How Side Chains Meet a Surface: A Nanobody Against a DUF2442 Domain

The target is a DUF2442 domain-containing protein from Bradyrhizobium, and the binder is a nanobody of 116 residues. Everything said here about structure or binding is a computer prediction; nothing was measured. Residues are numbered sequentially along each chain, not by an antibody scheme.

Target sequence: MEVHRANKGEAGFPLIASVEPVMFGVLRIVFDDGYEGVLDLRSVMGKGIWQNIRTREDFFEVELEQFGSHLSWPRGNGVTELPADGVRVACERQEMLLRSMRW

Starting binder sequence: QVQLQESGGGLVQAGGSLRLSCVASGRTLSDGDNVWFRQAPGKERKFVAAIVFGSPIYAESVKGRFTISRDNAKNTVHLQMNSLKPEDTAVYYCHSVSYDDGDDYWGKGTQVTVSS

Backbone model:
Amino acid sequence: MEVHRANKGEAGFPLIASVEPVMFGVLRIVFDDGYEGVLDLRSVMGKGIWQNIRTREDFFEVELEQFGSHLSWPRGNGVTELPADGVRVACERQEMLLRSMRW
Amino acid sequence: QVQLQESGGGLVQAGGSLRLSCVASGRTLSDGDNVWFRQAPGKERKFVAAIVFGSPIYAESVKGRFTISRDNAKNTVHLQMNSLKPEDTAVYYCHSVSYDDGDDYWGKGTQVTVSS
């Protein structure tokens, strides 16, 4: 079945195909264009929108929503959500920073 | 050193509008989460709205009435508050968390008072 994702975000950004929490505050993410990224959120856990995400178990409940348009956390009471385009930019930013540090 | 400064609070009648601003110095707001909280007297500080990775998120009680935005050129976050209700009366705080180091910063707050 071809389920065309007609909505690749407003600017044609790829959607999230899968999410895997790998530790408290860290996600492995695959996008539908084949990009694989890691998003490190450890620095912000317990603060701001993450104030209700306090344990590994809370974090590991992350859900992929609306055919990959965003991630959400049940313990976040509708507040703890990340949009796919923002996740993609954040993954790419963190990857770029790591490369600059290694050189 | 990092400072967050709120402005735009005041006294307004129910149904009115206010626009809050939070100007940051010493840190680029787009490098982290930017959050508005509010605290009514004798109550816990509560989430109002945030920009996370460039996208707005709203508490259910303010959806459709408040709009958060960020002006990166001015390093400023705004909260446009329409259709204000007496229940919106609170001190509104700007909060920023940096993804780079996890340091978080709070403004001093600005009072919003909505009269019936």

In the starting model, the binder's CDR2 and CDR3 made most of the contacts. In CDR2, Val52 packed against target Ile49, Phe53 lay against Leu41, Leu82, Gly86 and Ala90, Ser55 touched Pro83, and Ile57 met Val79. In CDR3, Val97 rested on Val44 and Lys47, Tyr99 packed on Val44 and made a backbone hydrogen bond to Ser43, Gly102 made one to Lys47, and Asp104 packed on Lys47. CDR1 added a salt bridge from Asp31 to Arg93, and framework residues Phe37 and Phe47 covered Gly48 and Val79. In each round below, mutations were made to the template, the best design so far.

1. Round 1 combined V52L and I57Y in CDR2 with G102Q in CDR3. The old residues had packed on target Ile49, packed on Val79, and made a backbone hydrogen bond to Lys47, respectively. The triple mutant was predicted to bind much more weakly, so the template stayed as it was. The model gave no reliable placement for the new side chains. All three were larger than the residues they replaced, and crowding is a plausible cause, though the round cannot say at which position.

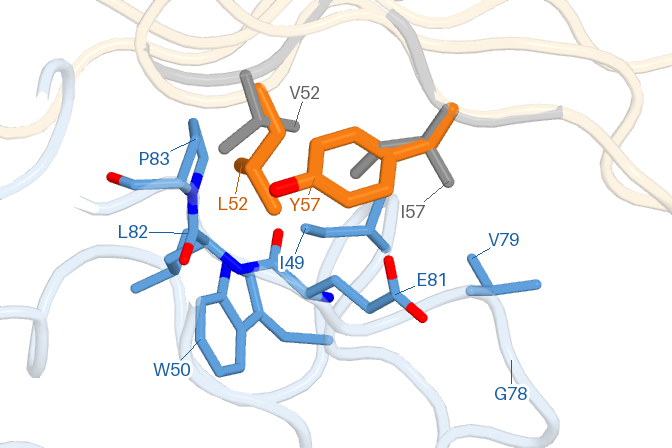
Binder mutations I57Y and V52L laid onto the earlier design's pose, near target Ile49, Val79 and Leu82 (old side chains gray, new ones orange, target residues blue). Only one of the repeated predictions is pictured each time, with dashes for its possible hydrogen bonds; some don't hold up in repeat predictions, and the text doesn't count them.

2. Round 2 changed three acidic residues of CDR3: D101S, D103E and D104E. Asp101 had only grazed target Ser43, Asp103 had made slight contact with Lys47, and Asp104 had packed on Lys47. The variant was expected to bind about as well as the template, which was kept. Glu104 still packed on Lys47, Ser101 still grazed Ser43, and Glu103 had no lasting contact. Glutamate keeps aspartate's negative charge, which probably explains why Lys47 accepted either at position 104.

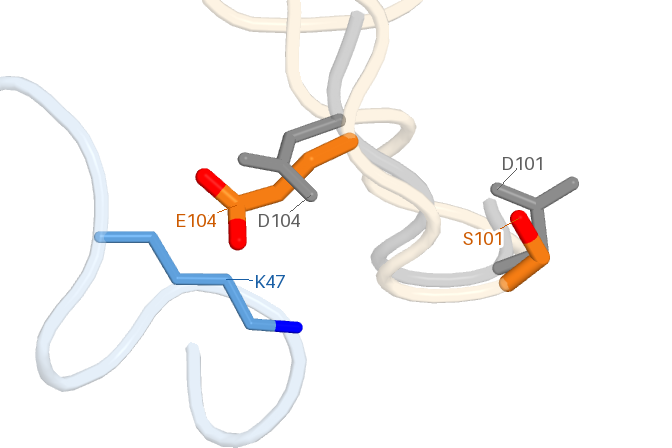
Binder mutations D104E and D101S, with target Lys47.

3. Round 3 made a single mutation, I57A, in CDR2, where Ile57 had packed on target Val79. This variant was predicted to bind more tightly and became the new template. Ala57 itself had no steady contact with the target. The gains appeared elsewhere: Phe53 now also packed on Val87, while Tyr99 packed on Leu41 and hydrogen-bonded to Trp50. The smaller side chain may have let its neighbors settle closer.

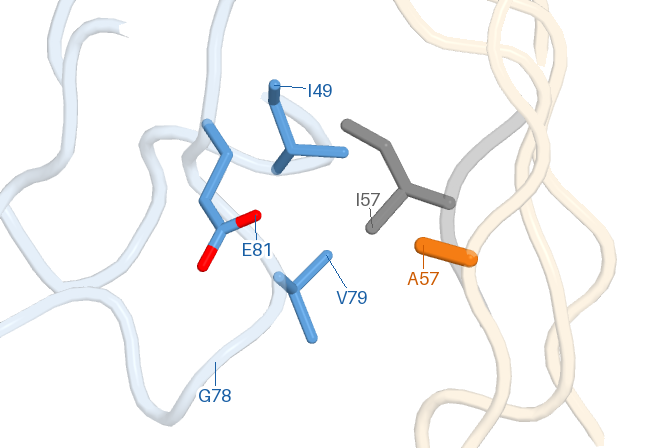
Binder mutation I57A, near target Ile49, Val79 and Glu81.

4. Round 4 joined D33Y in CDR1 to S98E and D100N in CDR3. Asp33 had lightly touched target Ile49 and Trp50, Ser98 had brushed Ser43 and Val44, and Asp100 had formed a salt bridge with Arg93. The combination was expected to be a much weaker binder, and the template did not change. Its contacts could not be read with confidence. Asparagine carries no charge, so D100N would have cost the salt bridge to Arg93, but the other two mutations may have mattered as much.

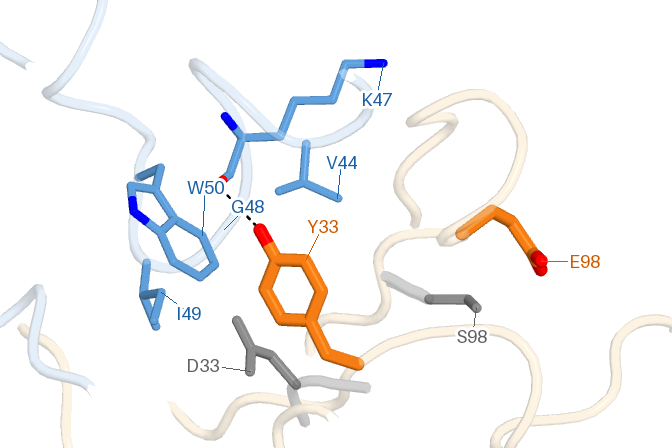
Binder mutations D33Y and S98E, near target Val44, Lys47, Ile49 and Trp50.

5. Round 5 brought together D33E in CDR1 with F53Y and A57L in CDR2. Asp33 had made only light contact with target Ile49 and Trp50, Phe53 had packed on Leu82, Pro83, Gly86, Val87 and Ala90, and Ala57 had touched nothing steadily. The triple mutant was predicted to bind more tightly, and all three mutations were carried forward. The binder shifted on the surface. Glu33 now hydrogen-bonded to Trp50 and to the backbone of Ile49, Leu57 packed on Ile49, Glu81 and Pro83, and Ser55 gained hydrogen bonds to Asp85 and the backbone of Gly86. Against this, Tyr53 kept only Gly86 and Ala90, and Tyr99 lost its packing and its bond to Trp50. Glutamate's extra length probably helped it reach its partners, but the benefit cannot be divided among the three.

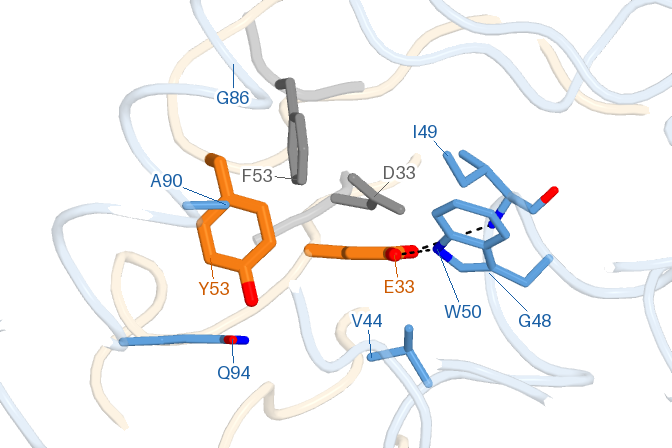
Binder mutations F53Y and D33E, near target Ile49, Trp50, Gly86 and Ala90.

6. Round 6 paired E33Y in CDR1 with P56N in CDR2. Glu33 had hydrogen-bonded to target Trp50 and to the backbone of Ile49, whereas Pro56 had only skimmed Pro83. The pair was expected to bind much more weakly, leaving the template in place. No trustworthy arrangement emerged for either new residue. Replacing a charged, flexible side chain with a bulky ring may have sacrificed the hydrogen bonds at position 33, although P56N could also have contributed.

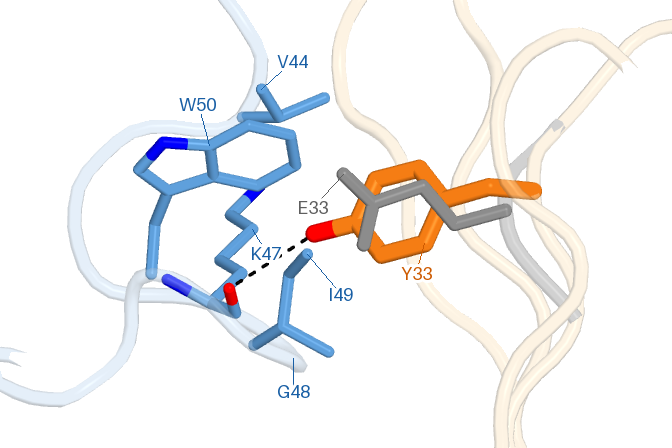
Binder mutation E33Y, near target Gly48, Ile49 and Trp50.

7. Round 7 tested V52L alone. Val52, in CDR2, had packed on target Ile49 and Leu82. The mutant was predicted to be a much weaker binder, and valine was retained. Leu52 kept Leu82 but lost Ile49. Around it, Tyr53 gave up Gly86 and gained a hydrogen bond to Gln94, and the salt bridge from Asp100 to Arg93 disappeared. The larger side chain probably disturbed a close fit.

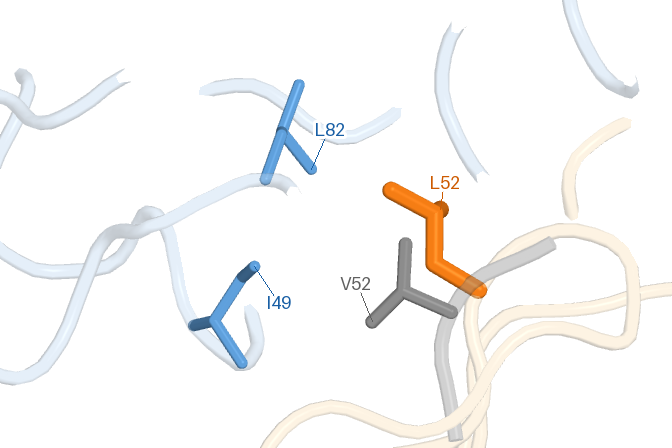
Binder mutation V52L, with target Ile49 and Leu82.

8. Round 8 tested Y99L alone in CDR3, where Tyr99 had made a backbone hydrogen bond to target Ser43. It was expected to be a weaker binder, so the template was unchanged. Leu99 had only slight contact with Ser43 and Val44, and the backbone bond was gone. Tyr53 gained packing on Leu82, but Val52 lost its contact there and Ser55 lost its hydrogen bonds to Asp85 and Gly86. The loss of polar contacts is a likely reason, and the hydrophobic side chain offered none in return.

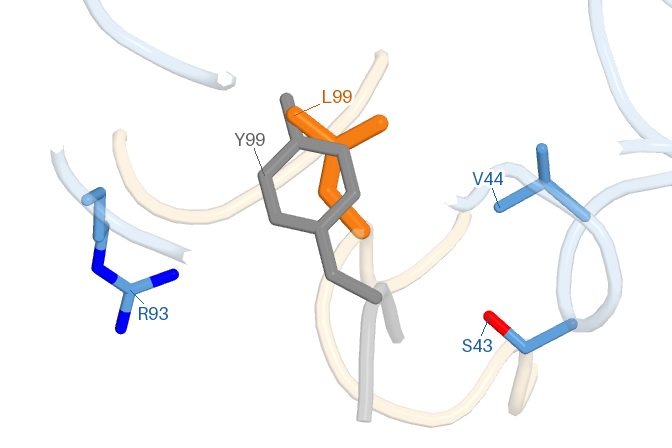
Binder mutation Y99L, near target Ser43, Val44 and Arg93.

9. Round 9 tested L57F alone. Leu57, in CDR2, had packed on target Ile49, Glu81 and Pro83. The prediction was for much weaker binding, and leucine stayed. Phe57 still packed on Glu81 and Pro83 but lost Ile49; nearby, Val52 lost Leu82 and Ser55 lost its hydrogen bond to Asp85. A bulky aromatic ring was probably a poorer fit than leucine's more compact side chain.

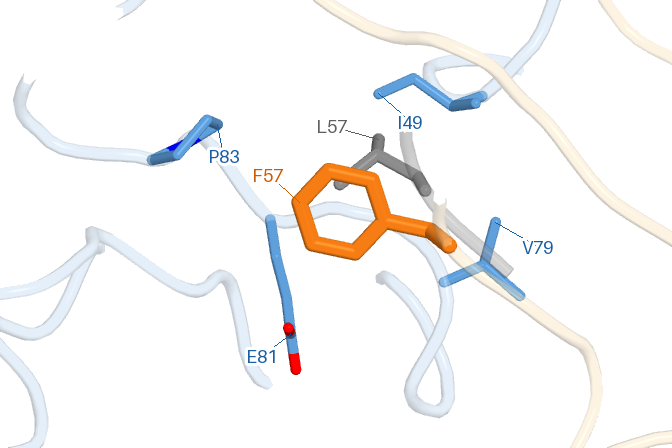
Binder mutation L57F, near target Ile49, Val79, Glu81 and Pro83.

10. Round 10 combined S55Y in CDR2 with V97E and D103Y in CDR3. Ser55 had packed on target Pro83 and hydrogen-bonded to Asp85 and the backbone of Gly86. Val97 had packed on Val44 and Lys47, and Asp103 had barely met Lys47. The triple mutant was predicted to bind far more weakly and was not adopted. The new contacts could not be resolved. Tyrosine is much larger than serine and may not have fitted at position 55, but the effects of the three mutations cannot be separated.

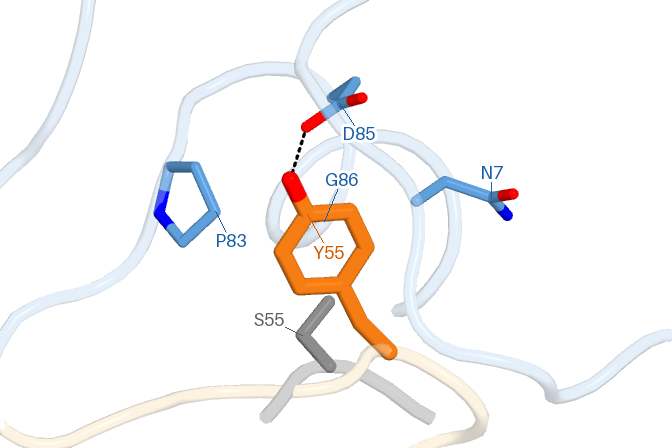
Binder mutation S55Y, near target Pro83, Asp85 and Gly86.

11. Round 11 paired E33R with V35A, both in CDR1. Glu33 had hydrogen-bonded to target Trp50 and the backbone of Ile49, and Val35 had lightly touched Gly48 and Ile49. The variant was expected to be a much weaker binder, and the template held. Neither residue could be placed dependably. Arginine reverses glutamate's charge, which may not have suited the old hydrogen-bonding partners, though V35A is not excluded as a cause.

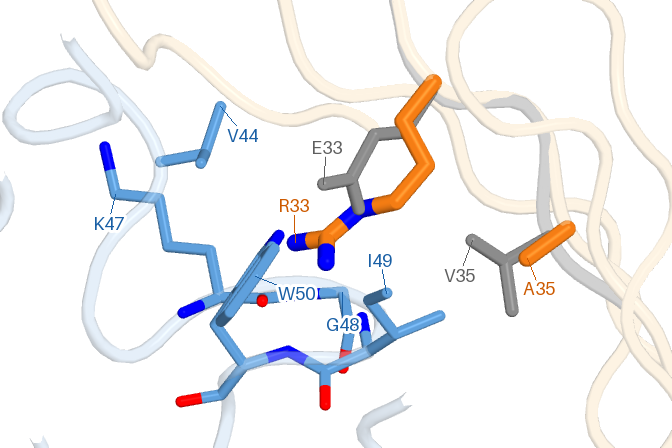
Binder mutations E33R and V35A laid onto the earlier design's pose, near target Gly48, Ile49 and Trp50.

12. Round 12 tested V97Y alone, in CDR3, where Val97 had packed on target Val44 and Lys47. It was predicted to bind much more weakly, and valine remained. The model offered no clear view of the new contacts. Since this was the only change, the problem lay with tyrosine at this position, most likely its much greater size.

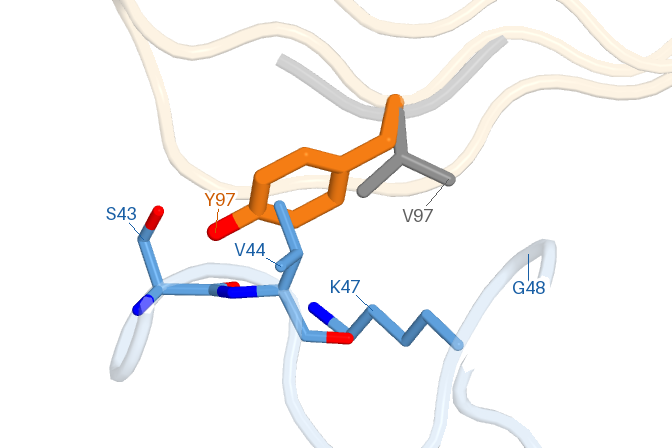
Binder mutation V97Y laid onto the earlier design's pose, near target Ser43, Val44, Lys47 and Gly48.

13. Round 13 made two neighboring mutations in CDR3, S98G and Y99E. Ser98 had lightly touched target Ser43 and Val44, and Tyr99 had made its backbone hydrogen bond to Ser43. The pair was expected to be a stronger binder, and both mutations entered the template. Glu99 kept the backbone bond and added a salt bridge to Arg93, a natural match of opposite charges and the likeliest reason for the gain. Gly98 touched the same residues as before, and its share is unknown. Tyr53 gained Leu82, Pro83 and Val87, while Val52 lost Leu82 and Ser55 lost its hydrogen bonds to Asp85 and Gly86. Those losses had also accompanied Y99L, so they did not decide the outcome by themselves.

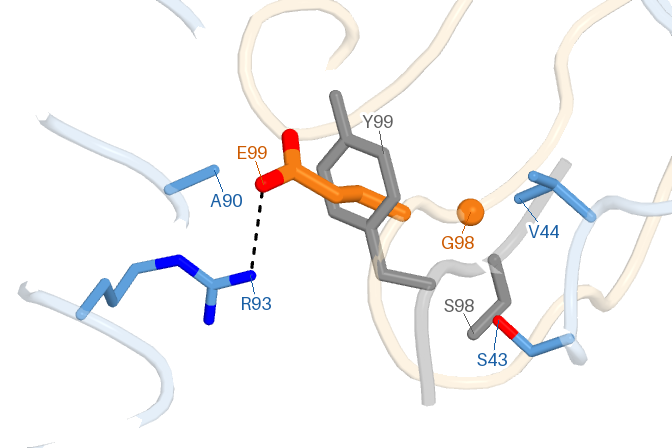
Binder mutations Y99E and S98G, near target Ser43, Val44 and Arg93.

14. Round 14 replaced two polar residues with phenylalanine: E33F in CDR1 and Y53F in CDR2. Glu33 had held its hydrogen bonds to target Trp50 and the backbone of Ile49, and Tyr53 had packed on Leu82, Pro83, Gly86, Val87 and Ala90. The double mutant was predicted to bind much more weakly and was dropped. The binder shifted. Phe33 packed on Val44 and Trp50, Phe53 kept only Leu82, Gly86 and Ala90, and both Val35's packing on Gly48 and Glu99's backbone bond to Ser43 were lost. Phenylalanine cannot replace glutamate's hydrogen bonds, which may account for part of the drop.

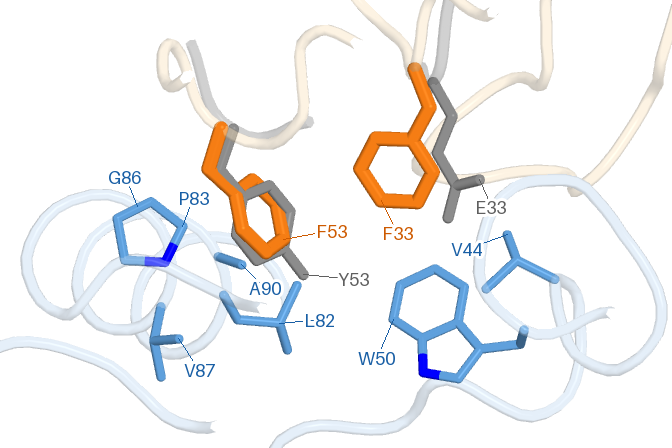
Binder mutations Y53F and E33F, near target Val44, Trp50, Leu82, Gly86 and Ala90.

15. Round 15 combined V52A in CDR2 with H95E in CDR3. Val52 had packed on target Ile49, and His95 had made faint contact with Lys47, Gly48 and Gln51. The pair was expected to bind much more weakly, so the template stood. The predicted contacts were too uncertain to interpret. Alanine may have been too small to fill valine's place against Ile49, but H95E could equally have been responsible.

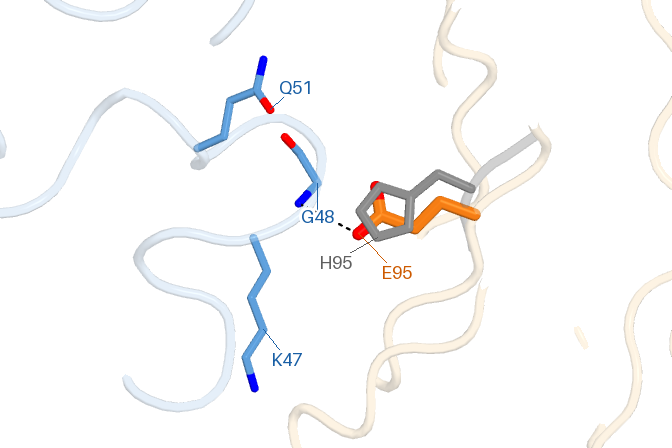
Binder mutation H95E, near target Lys47, Gly48 and Gln51.

16. Round 16 combined Y53F and L57I in CDR2 with V97F in CDR3. Tyr53 had packed on target Leu82, Pro83, Gly86, Val87 and Ala90, Leu57 on Ile49 and Glu81, and Val97 on Val44 and Lys47. The triple mutant was predicted to be a far weaker binder, and none of it was kept. No dependable contacts were available. Phenylalanine is much bulkier than valine, so crowding at position 97 is a reasonable suspicion, in keeping with V97Y.

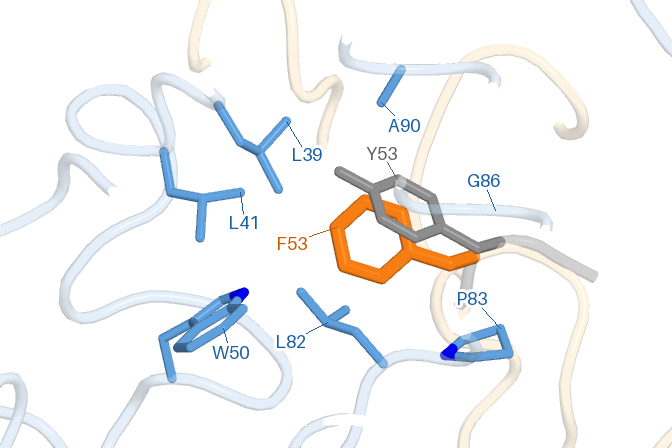
Binder mutation Y53F laid onto the earlier design's pose, near target Leu82, Pro83, Gly86 and Ala90.

17. Round 17 paired L57I in CDR2 with E99R in CDR3. Leu57 had packed on target Ile49 and Glu81, and Glu99 had combined a backbone hydrogen bond to Ser43 with a salt bridge to Arg93. The variant was expected to be a weaker binder, and the template was retained. Ile57 kept its contacts and added Val79. Arg99 kept the backbone bond but lost the salt bridge; Tyr53 also lost Val87, and Asp100 lost a backbone bond to Ser43. Placing arginine near Arg93 sets like charges against each other, a probable reason for the decline.

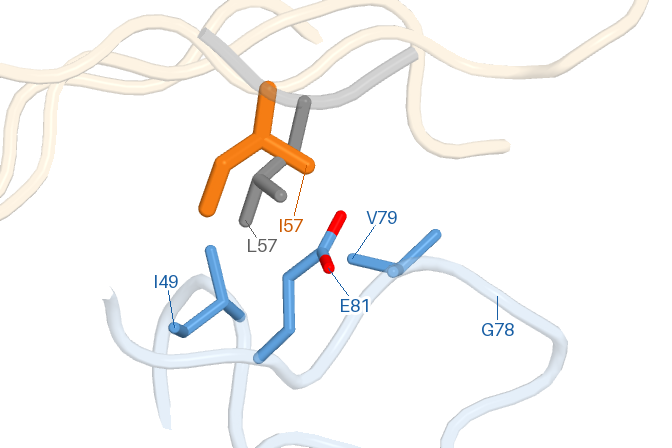
Binder mutation L57I, near target Ile49, Val79 and Glu81.

The best design overall was the template left by round 13. It differs from the starting binder by D33E, F53Y, I57L, S98G and Y99E, and is predicted to bind far more tightly, through an interface modelled with moderate confidence.

Final binder sequence: QVQLQESGGGLVQAGGSLRLSCVASGRTLSDGENVWFRQAPGKERKFVAAIVYGSPLYAESVKGRFTISRDNAKNTVHLQMNSLKPEDTAVYYCHSVGEDDGDDYWGKGTQVTVSS

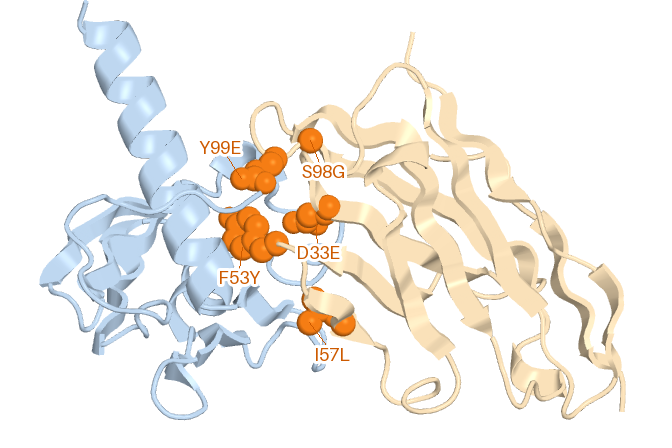
The whole final complex, with the target in pale blue, the binder in pale orange, and the side chains that differ from the start as orange spheres.

What does this target want from a binder? The predictions favor a compact hydrophobic core ringed by well-placed negative charge. Valine is preferred at binder position 52, against target Ile49: leucine alone was much worse, and alanine failed in company with another mutation. Valine is also preferred at 97, against Val44 and Lys47. Tyrosine failed there alone, while glutamate and phenylalanine failed only within combinations. Position 57 favors a modest aliphatic side chain. Alanine improved on isoleucine, leucine arrived in a successful trio, and phenylalanine alone was much worse.

The charged partners are Arg93 and Lys47. Glutamate at 99 and aspartate at 100 are both modelled in salt bridges with Arg93, and the predictions favor keeping them negative, although neither charge was tested in isolation. At 104, either acid appears to serve against Lys47. At 33, glutamate is favored for its hydrogen bonds to Trp50 and the backbone of Ile49; tyrosine, arginine and phenylalanine all did badly there, but always alongside other mutations. Tyrosine at 53 covers Leu82, Pro83, Gly86, Val87 and Ala90, yet its advantage over phenylalanine was never isolated. Small residues at 55 and 102 also look worth keeping, with the same doubt.

The predictions therefore advise against adding bulk at 52, 57 or 97, and against positive charge facing Arg93. They also suggest judging a mutation by its neighbors' contacts as well as its own, since I57A gained in prediction while touching almost nothing itself.